The starting design is an antibody Fv directed at a DUF2285 domain-containing protein from Mesorhizobium. Every effect on binding described here, like every structure, comes from a prediction model and not from a laboratory experiment.

Target sequence: MPNKASAVSTHVPWSGHLTAYDREHQPIFLMLLQAWFEEAGVEEMAEILGIDPWEEPVRARDAVRSHLDRLVWQLLTTGLFKD

Starting design: VH: QVQLVQSGAEVKKPGSSVKVSCKASGGTFSNYVVGWVRQAPGQGLEWVGSVAPESDYTNYARKFQGRVTITADKSSNIAYMELTSLRFEDTAVYYCARNGLDEEYGYRYLRALPFGVWGQGTTVTVSS VL: QSALTQPPSASGSPGQSVTISCTGTYNEVAQGNLVSWYQQHAGKVPKLMIFEVSERPSGVPDRFSGSKSGNTASLTVSGLQAEDEADYYCSSFDIRRLQYVFGGGTKLTVL

Computed backbone of the complex, before any changes:
């Protein structure tokens, strides 16, 4: 997943609607959801985002935080991950 | 400044239904989540469910599934919660709330999914 | 039962600091930014005091602060004043039910 690693933002573009970023990165959001359900740590989630948590610990934490917040919005406002 | 104004108090008999309305003024429900939270006398806050008016997507707390319907009319800025098969333990104050803050701080506060704007509450009393 | 556990009561004297805890059963606090705190005075509607673990809405004094460590979030009220006497609720996201949850509430008494 090298292109997805280079394409993720540290801070997810935010809107009250689904964005192009949401749609482009849907597979990553789904992997984060599964990881969250399995109680994965920040380091594992950062690696899903293609961020090395040892080289970039602040960016890793911030990116995980931003993407999980956006994921919850998607779960509560859309059917994007229904079924 | 957005304000949420709810319909008036209701006294209902067991087995009946109640429908509470929540109207936004000075703002909109578009691009937001409208949640419903209840509080029985002397008890804590309990999330009932929510609707996203743009998509009509709903989420209901498991204990209310099958008895609650939450809807919104984004053009009129009115949300509704209907609770059926009322029981004595449904006696509570029912609040509507919108996610986000009541002040605009630009883009960053759209991501605050907690309920920052609350209606005044609607008391529903279930009594025979 | 709530996935978020709060002590049922807390107390302090004016000028002191009081901390109220909110602990998740799973990783509801550890992994997300959706921990919020609400203040409710008797007979009043809830008021958002803290969102995203530690952020204050405009108009909330900075003596209210939030933090987290592991799966426990904390609300700290410093410089305690009589008007801080209220019920305090945390909330977060319950990933197993895909739903918002509230803690059971903490009654803060100012002695």
């Amino acid at each position: 997943m090298p292109n997805k690693a280079s394409a993720v933002s540290t801070h997810v573009p935010w809107s009250g609607h689904l964005t192009a970023y949401d749609r482009e990165h849907q597979p990553i959001f789904l992997m984060l959801l599964q990881a969250w359900f399995e109680e994965a740590g920040v380091e594992e989630m950062a690696e899903i985002l293609g961020i090395d948590p040892w080289e970039e610990p602040v960016r890793a934490r911030d990116a995980v935080r931003s993407h999980l917040d956006r994921l919850v919005w998607q779960l509560l406002t859309t059917g994007l991950f229904k079924d | 400044q957005v304000q949420l104004v709810q319909s008036g108090a209701e006294v209902k008999k067991p087995g009946s239904s109640v429908k509470v309305s929540c109207k936004a003024s000075g703002g909109t429900f578009s691009n937001y989540v409208v949640g419903w939270v209840r509080q029985a006398p002397g008890q804590g806050l309990e999330w009932v469910g929510s609707v996203a008016p743009e998509s009509d997507y709903t989420n209901y707390a498991r204990k209310f599934q099958g008895r609650v319907t939450i809807t919104a009319d984004k053009s009129s800025n009115i949300a509704y919660m209907e609770l059926t098969s009322l029981r004595f333990e449904d006696t509570a104050v029912y609040y509507c709330a919108r996610n986000g803050l009541d002040e605009e701080y630009g883009y960053r506060y759209l991501r605050a999914l907690p309920f920052g704007v609350w209606g005044q509450g609607t008391t529903v009393t279930v009594s025979s | 039962q709530s996935a978020l556990t709060q002590p049922p009561s807390a107390s302090g004297s004016p000028g002191q600091s009081v901390t109220i805890s909110c602990t998740g059963t799973y990783n509801e606090v550890a992994q997300g930014n959706l921990v919020s705190w609400y203040q409710q005075h008797a007979g009043k509607v809830p008021k958002l005091m803290i969102f995203e673990v530690s952020e204050r809405p405009s108009g909330v004094p900075d003596r209210f602060s939030g933090s987290k460590s592991g799966n426990t979030a904390s609300l700290t009220v410093s410089g305690l004043q009589a008007e801080d006497e209220a019920d305090y609720y945390c909330s977060s996201f319950d990933i197993r039910r895909l739903q918002y949850v509230f803690g059971g509430g903490t009654k803060l008494t100012v002695l």

Numbering runs sequentially along each chain. Antibody residues are labelled VH or VL, and all others belong to the target.

The Fv sits across a largely helical surface. CDR-L3 covers a hydrophobic patch formed by the target's Leu33, Trp36, Phe37, Val72, Leu75 and Leu76, while CDR-L1 and CDR-L2 reach Arg65. CDR-H2 lies along the stretch from Leu76 to Gly79, and CDR-H3 touches Trp14 and Val72. Each mutant is compared with the parent sequence, meaning the best design so far.

VH R111G leaves predicted affinity about the same. In CDR-H3, VH Arg111 only grazes the target's Trp14, and glycine makes similarly faint contact with Trp14 and Asp69. The long side chain appears to contribute little here, and the parent sequence stays.

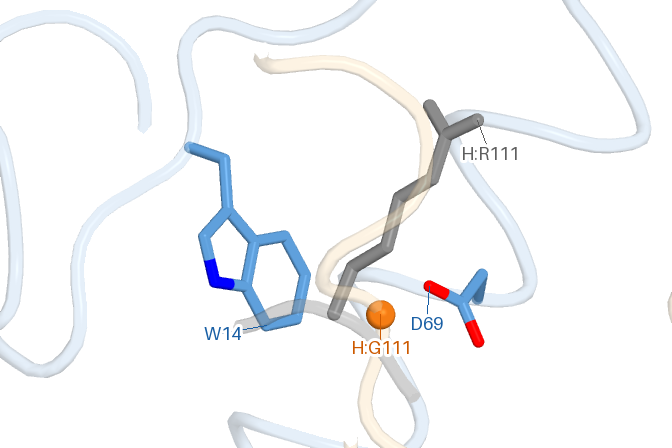
VH R111G beside the target's Trp14 and Asp69, with the old side chain in gray, the new one in orange and target residues in blue. Dashes in these pictures mark polar contacts in a single prediction; the text follows the consensus of the predictions, so the two can differ.

The double mutant VL E52D/Y100W ranks level with the parent sequence and is not kept. VL Glu52 in CDR-L2 forms a salt bridge and a backbone hydrogen bond with the target's Arg65. The shorter aspartate loses both, yet remains near the like charge of Asp69. VL Trp100 brushes Leu76, where tyrosine had no steady contact, and VH Arg111 gains a salt bridge to Asp69. These changes may cancel, or each may matter little.

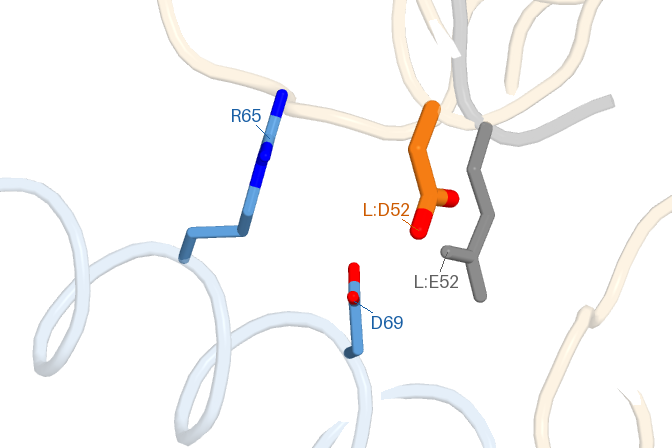
VL E52D with the target's Arg65 and Asp69.

With VL L34R, predicted affinity is lower. This CDR-L1 leucine lies in light contact with the target's Asp69 and Val72. Arginine presses against Val72 but forms no salt bridge with Asp69, so a plausible cost is a charge placed by a nonpolar surface without a partner. The leucine stays.

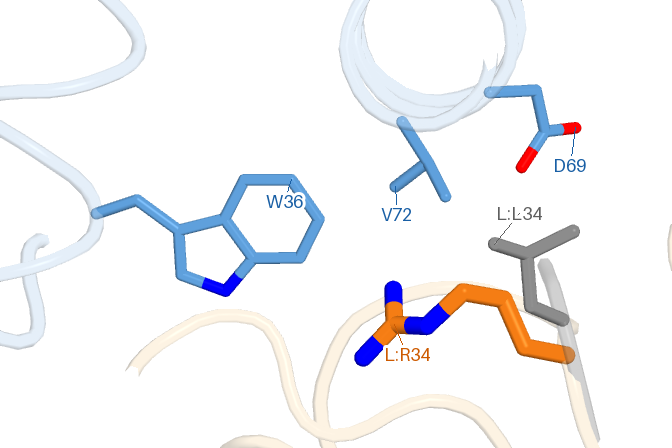
VL L34R with the target's Trp36, Asp69 and Val72.

VH L110I ranks better and becomes the parent sequence. Both leucine and isoleucine rest against the target's Trp14, while elsewhere VH Arg111 settles against Asp69 and VH Asn59 against Leu76. Isoleucine branches closer to the backbone and may steady CDR-H3 while keeping a hydrophobic face toward the tryptophan, although the contacts alone do not establish why it helps.

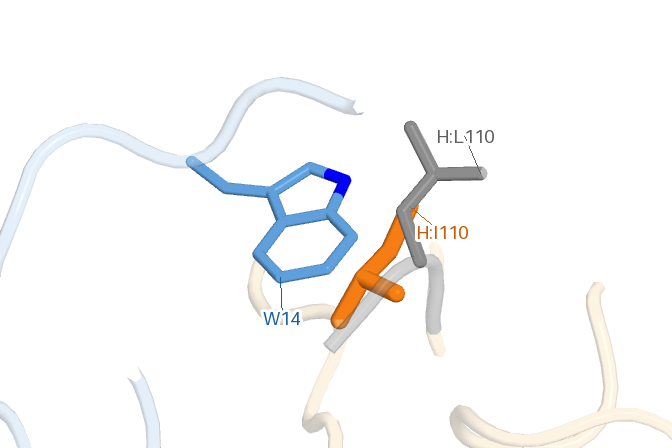
VH L110I against the target's Trp14.

The mutant VL L98R ranks worse and is set aside. VL Leu98 in CDR-L3 leans on the target's Leu75. Arginine keeps that contact and adds hydrogen bonds to the backbone of Leu75, Leu80 and Phe81. Across the interface, however, VH Ala112 loses its backbone hydrogen bond to Asp69 and its contact with Trp73. The new bonds may come at the price of unseating CDR-H3.

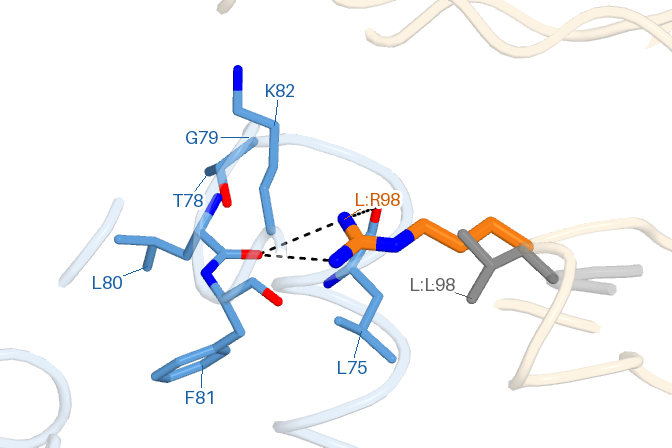
VL L98R with the target's Leu75 and the stretch from Thr78 to Lys82.

Predicted affinity is far lower for VL I95W, which is dropped. VL Ile95 in CDR-L3 nestles among the target's Leu33, Trp36 and Phe37. With tryptophan, the model cannot place the antibody reliably, so there are no new contacts to interpret. Most likely the large ring does not fit the space, however well its hydrophobic character suits the patch.

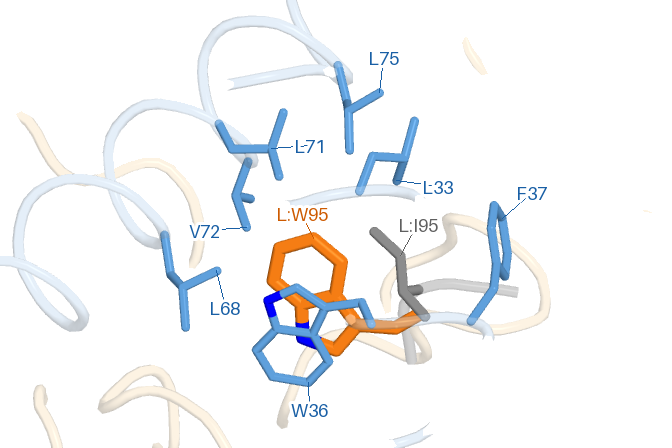
VL I95W among the target's Leu33, Trp36, Phe37 and neighbouring hydrophobic residues.

VH R111V/VL L34R ranks far worse, leaving the parent sequence in place. VH Val111 retains only a trace of arginine's contact with the target's Asp69. VL Leu34, by now lying against Leu68 and Asp69, gives way to an arginine that hydrogen bonds to the backbone of Arg65, and VL Gln31 loses its hold on Trp36. The earlier result makes L34R a suspect, but the two substitutions cannot be separated here.

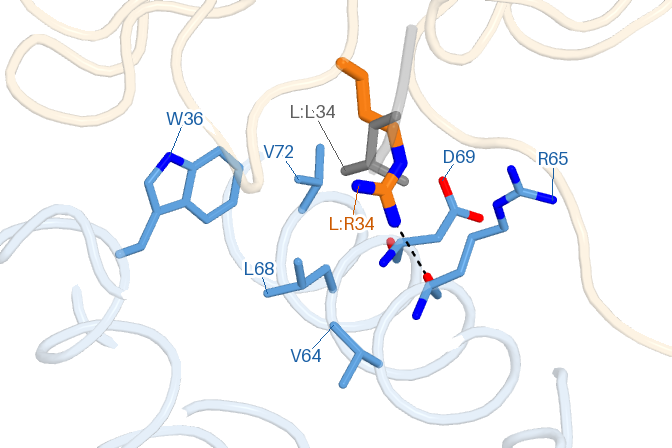
VL L34R with target residues including Trp36, Arg65, Leu68 and Asp69.

For VH V33F, predicted affinity is lower. The CDR-H1 valine scarcely reaches the target's Thr77, and phenylalanine makes fuller contact. But VH Arg111 and VH Ala112 lose interactions with Asp69, and VL Gln31 loses a hydrogen bond to Trp36. The ring seems to fill a gap by shifting other loops, and valine is retained.

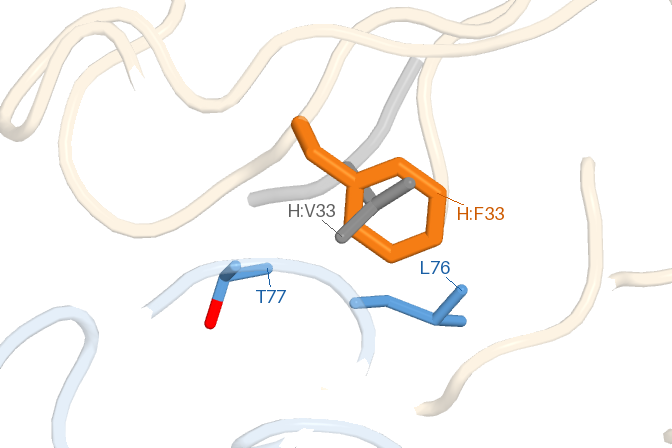
VH V33F beside the target's Leu76 and Thr77.

VL N33L ranks better and is carried forward. In CDR-L1, asparagine lies against the target's Arg65 and Leu68. Leucine keeps the Arg65 contact and trades Leu68 for Val42 and Val64, while VL Glu52 regains its salt bridge to Arg65. A nonpolar side chain of similar size probably suits these valines better than an amide, which gives up bonds to water when buried.

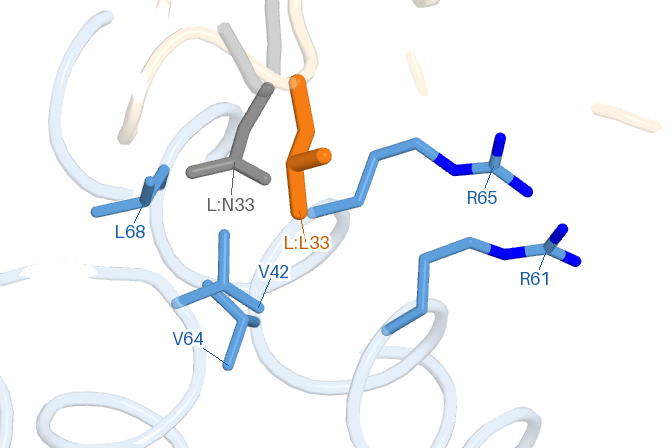
VL N33L with the target's Val42, Arg61, Val64, Arg65 and Leu68.

VL L98F makes no real difference to predicted affinity. Phenylalanine preserves leucine's contact with the target's Leu75 and extends to Leu76 and Lys82. This position apparently accepts a larger hydrophobic group more readily than a charged one, but the extra surface earns nothing, so leucine remains.

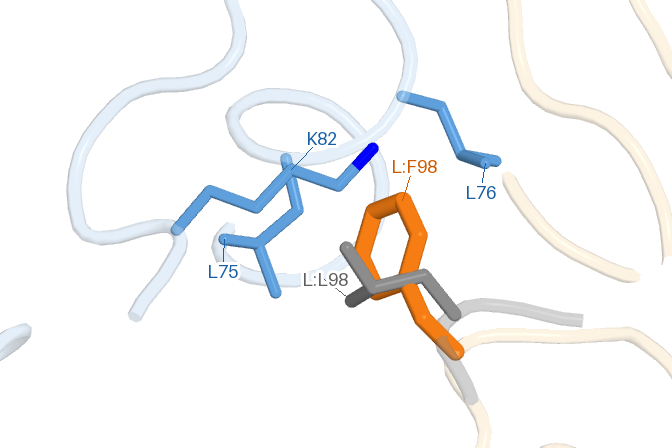
VL L98F with the target's Leu75, Leu76 and Lys82.

The pair VH Y57F/VL R96K ranks about the same and is not adopted. In CDR-H2, VH Phe57 lies along the target's Leu76, Thr77 and Thr78 as tyrosine does, but cannot hydrogen bond to Lys82. In CDR-L3, VL Lys96 keeps the salt bridge to Glu39 and touches Phe37 without arginine's hydrogen bond to its backbone. The ring and the positive charge may be the features that count.

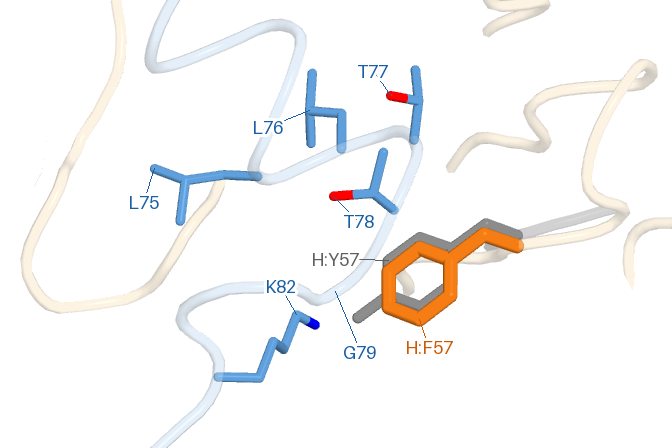
VH Y57F along the target's Leu75 to Gly79, with Lys82.

Predicted affinity holds steady with VH S55N. Serine and asparagine at this CDR-H2 position both hydrogen bond to the backbone of the target's Thr77, suggesting that either small polar group will serve. The parent sequence keeps serine.

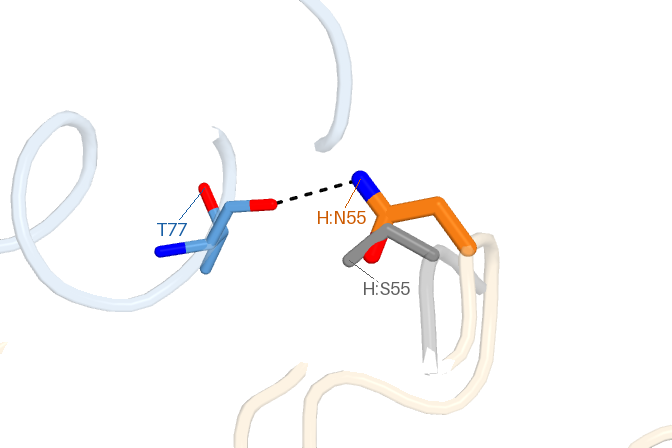
VH S55N beside the target's Thr77.

VH S55L/A112S ranks far worse and is discarded. In the parent sequence, VH Ser55 bonds to the target's Thr77, while VH Ala112 in CDR-H3 makes a backbone hydrogen bond to Asp69 and tucks against Val72 and Trp73. The mutant yields no dependable binding geometry. Leucine cannot replace the side-chain hydrogen bond, and serine brings a hydroxyl to a snug, largely nonpolar spot, so either or both could be responsible.

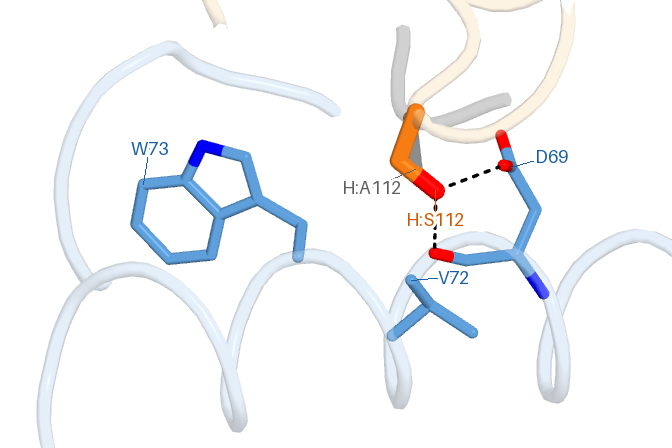
VH A112S with the target's Asp69, Val72 and Trp73.

With VH R111H/VL I95V, predicted affinity is higher, and both substitutions enter the parent sequence. VH His111 just skims the target's Asp69, as arginine does by this stage. The smaller VL Val95 keeps Trp36 and Phe37 but lets go of Leu33. In CDR-H3, VH Tyr109 gains a hydrogen bond to Asp69 and VH Ile110 a backbone hydrogen bond to Trp14, although VH Asn31 loses its bond to His17. A better-seated CDR-H3 could explain the gain, but neither substitution can be credited alone.

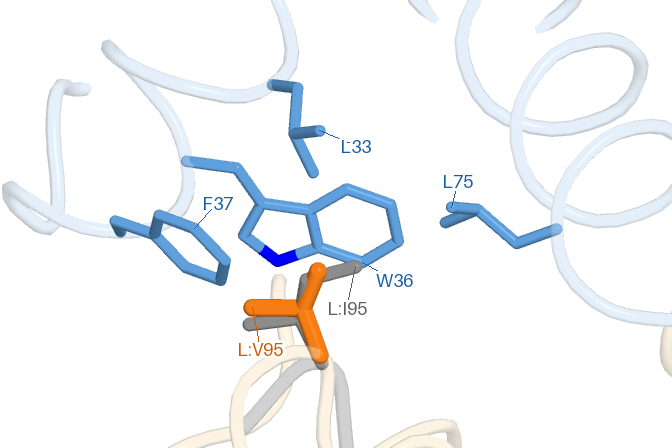
VL I95V with the target's Leu33, Trp36, Phe37 and Leu75.

VH A112P ranks far worse and is not retained. Alanine bonds through its backbone to the target's Asp69 and fits against Val72 and Trp73, whereas proline makes no lasting contact. VH Tyr109 also loses its bond to Asp69. Proline has no backbone NH to donate and restricts the shape of a loop, both likely problems here.

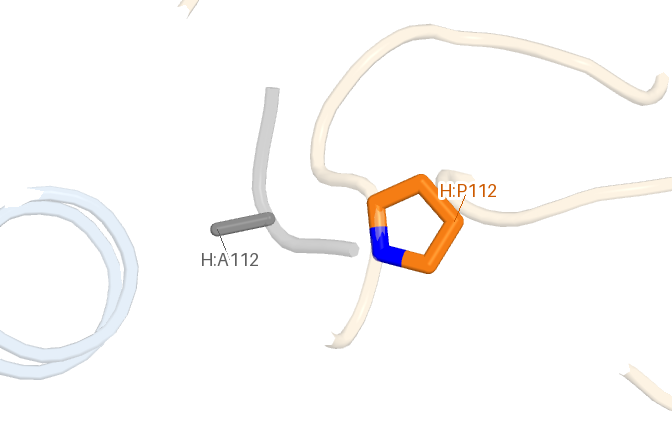
VH A112P, with the old binder laid onto the new pose and no target residue near enough to draw.

The best design overall carries VH L110I/R111H and VL N33L/I95V. It ranks far better than the starting design, and its interface is predicted with confidence.

Final design: VH: QVQLVQSGAEVKKPGSSVKVSCKASGGTFSNYVVGWVRQAPGQGLEWVGSVAPESDYTNYARKFQGRVTITADKSSNIAYMELTSLRFEDTAVYYCARNGLDEEYGYRYIHALPFGVWGQGTTVTVSS VL: QSALTQPPSASGSPGQSVTISCTGTYNEVAQGLLVSWYQQHAGKVPKLMIFEVSERPSGVPDRFSGSKSGNTASLTVSGLQAEDEADYYCSSFDVRRLQYVFGGGTKLTVL

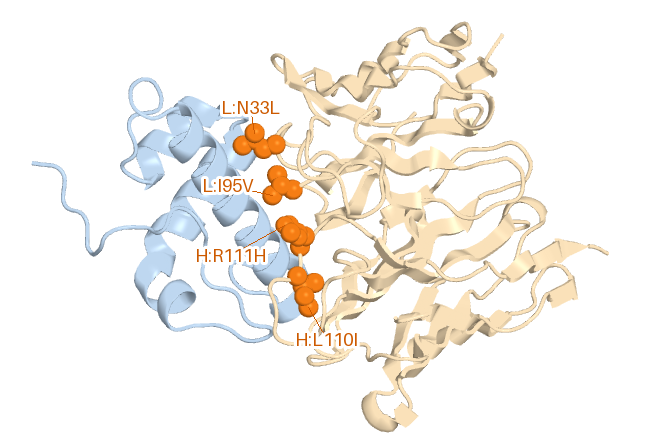
The whole final complex, with the target in pale blue, the antibody in pale orange and side chains that differ from the start as orange spheres.

For this target, the predictions favor modestly sized hydrophobic side chains that fit closely: isoleucine at VH 110 against Trp14, leucine at VL 33 against Val42 and Val64, and valine or isoleucine at VL 95 against Trp36 and Phe37. VL Leu34 suits the surface by Leu68, leucine or phenylalanine at VL 98 covers Leu75, and VL Phe93, never varied, spans Trp36, Val72 and Leu76. VH 112 appears to need a small residue such as alanine, with its backbone free to bond to Asp69, while VH 111 seems more permissive.

Around these, the favored designs keep a small polar residue at VH 55 for the Thr77 backbone, an aromatic ring at VH 57 and a positive charge at VL 96 facing Glu39. The predictions argue against arginine at VL 34 or VL 98, bulky rings at VL 95 or VH 33, and proline at VH 112. An added contact is not enough to raise predicted affinity, particularly when it loosens the hold of CDR-H3 on Asp69 and Trp73.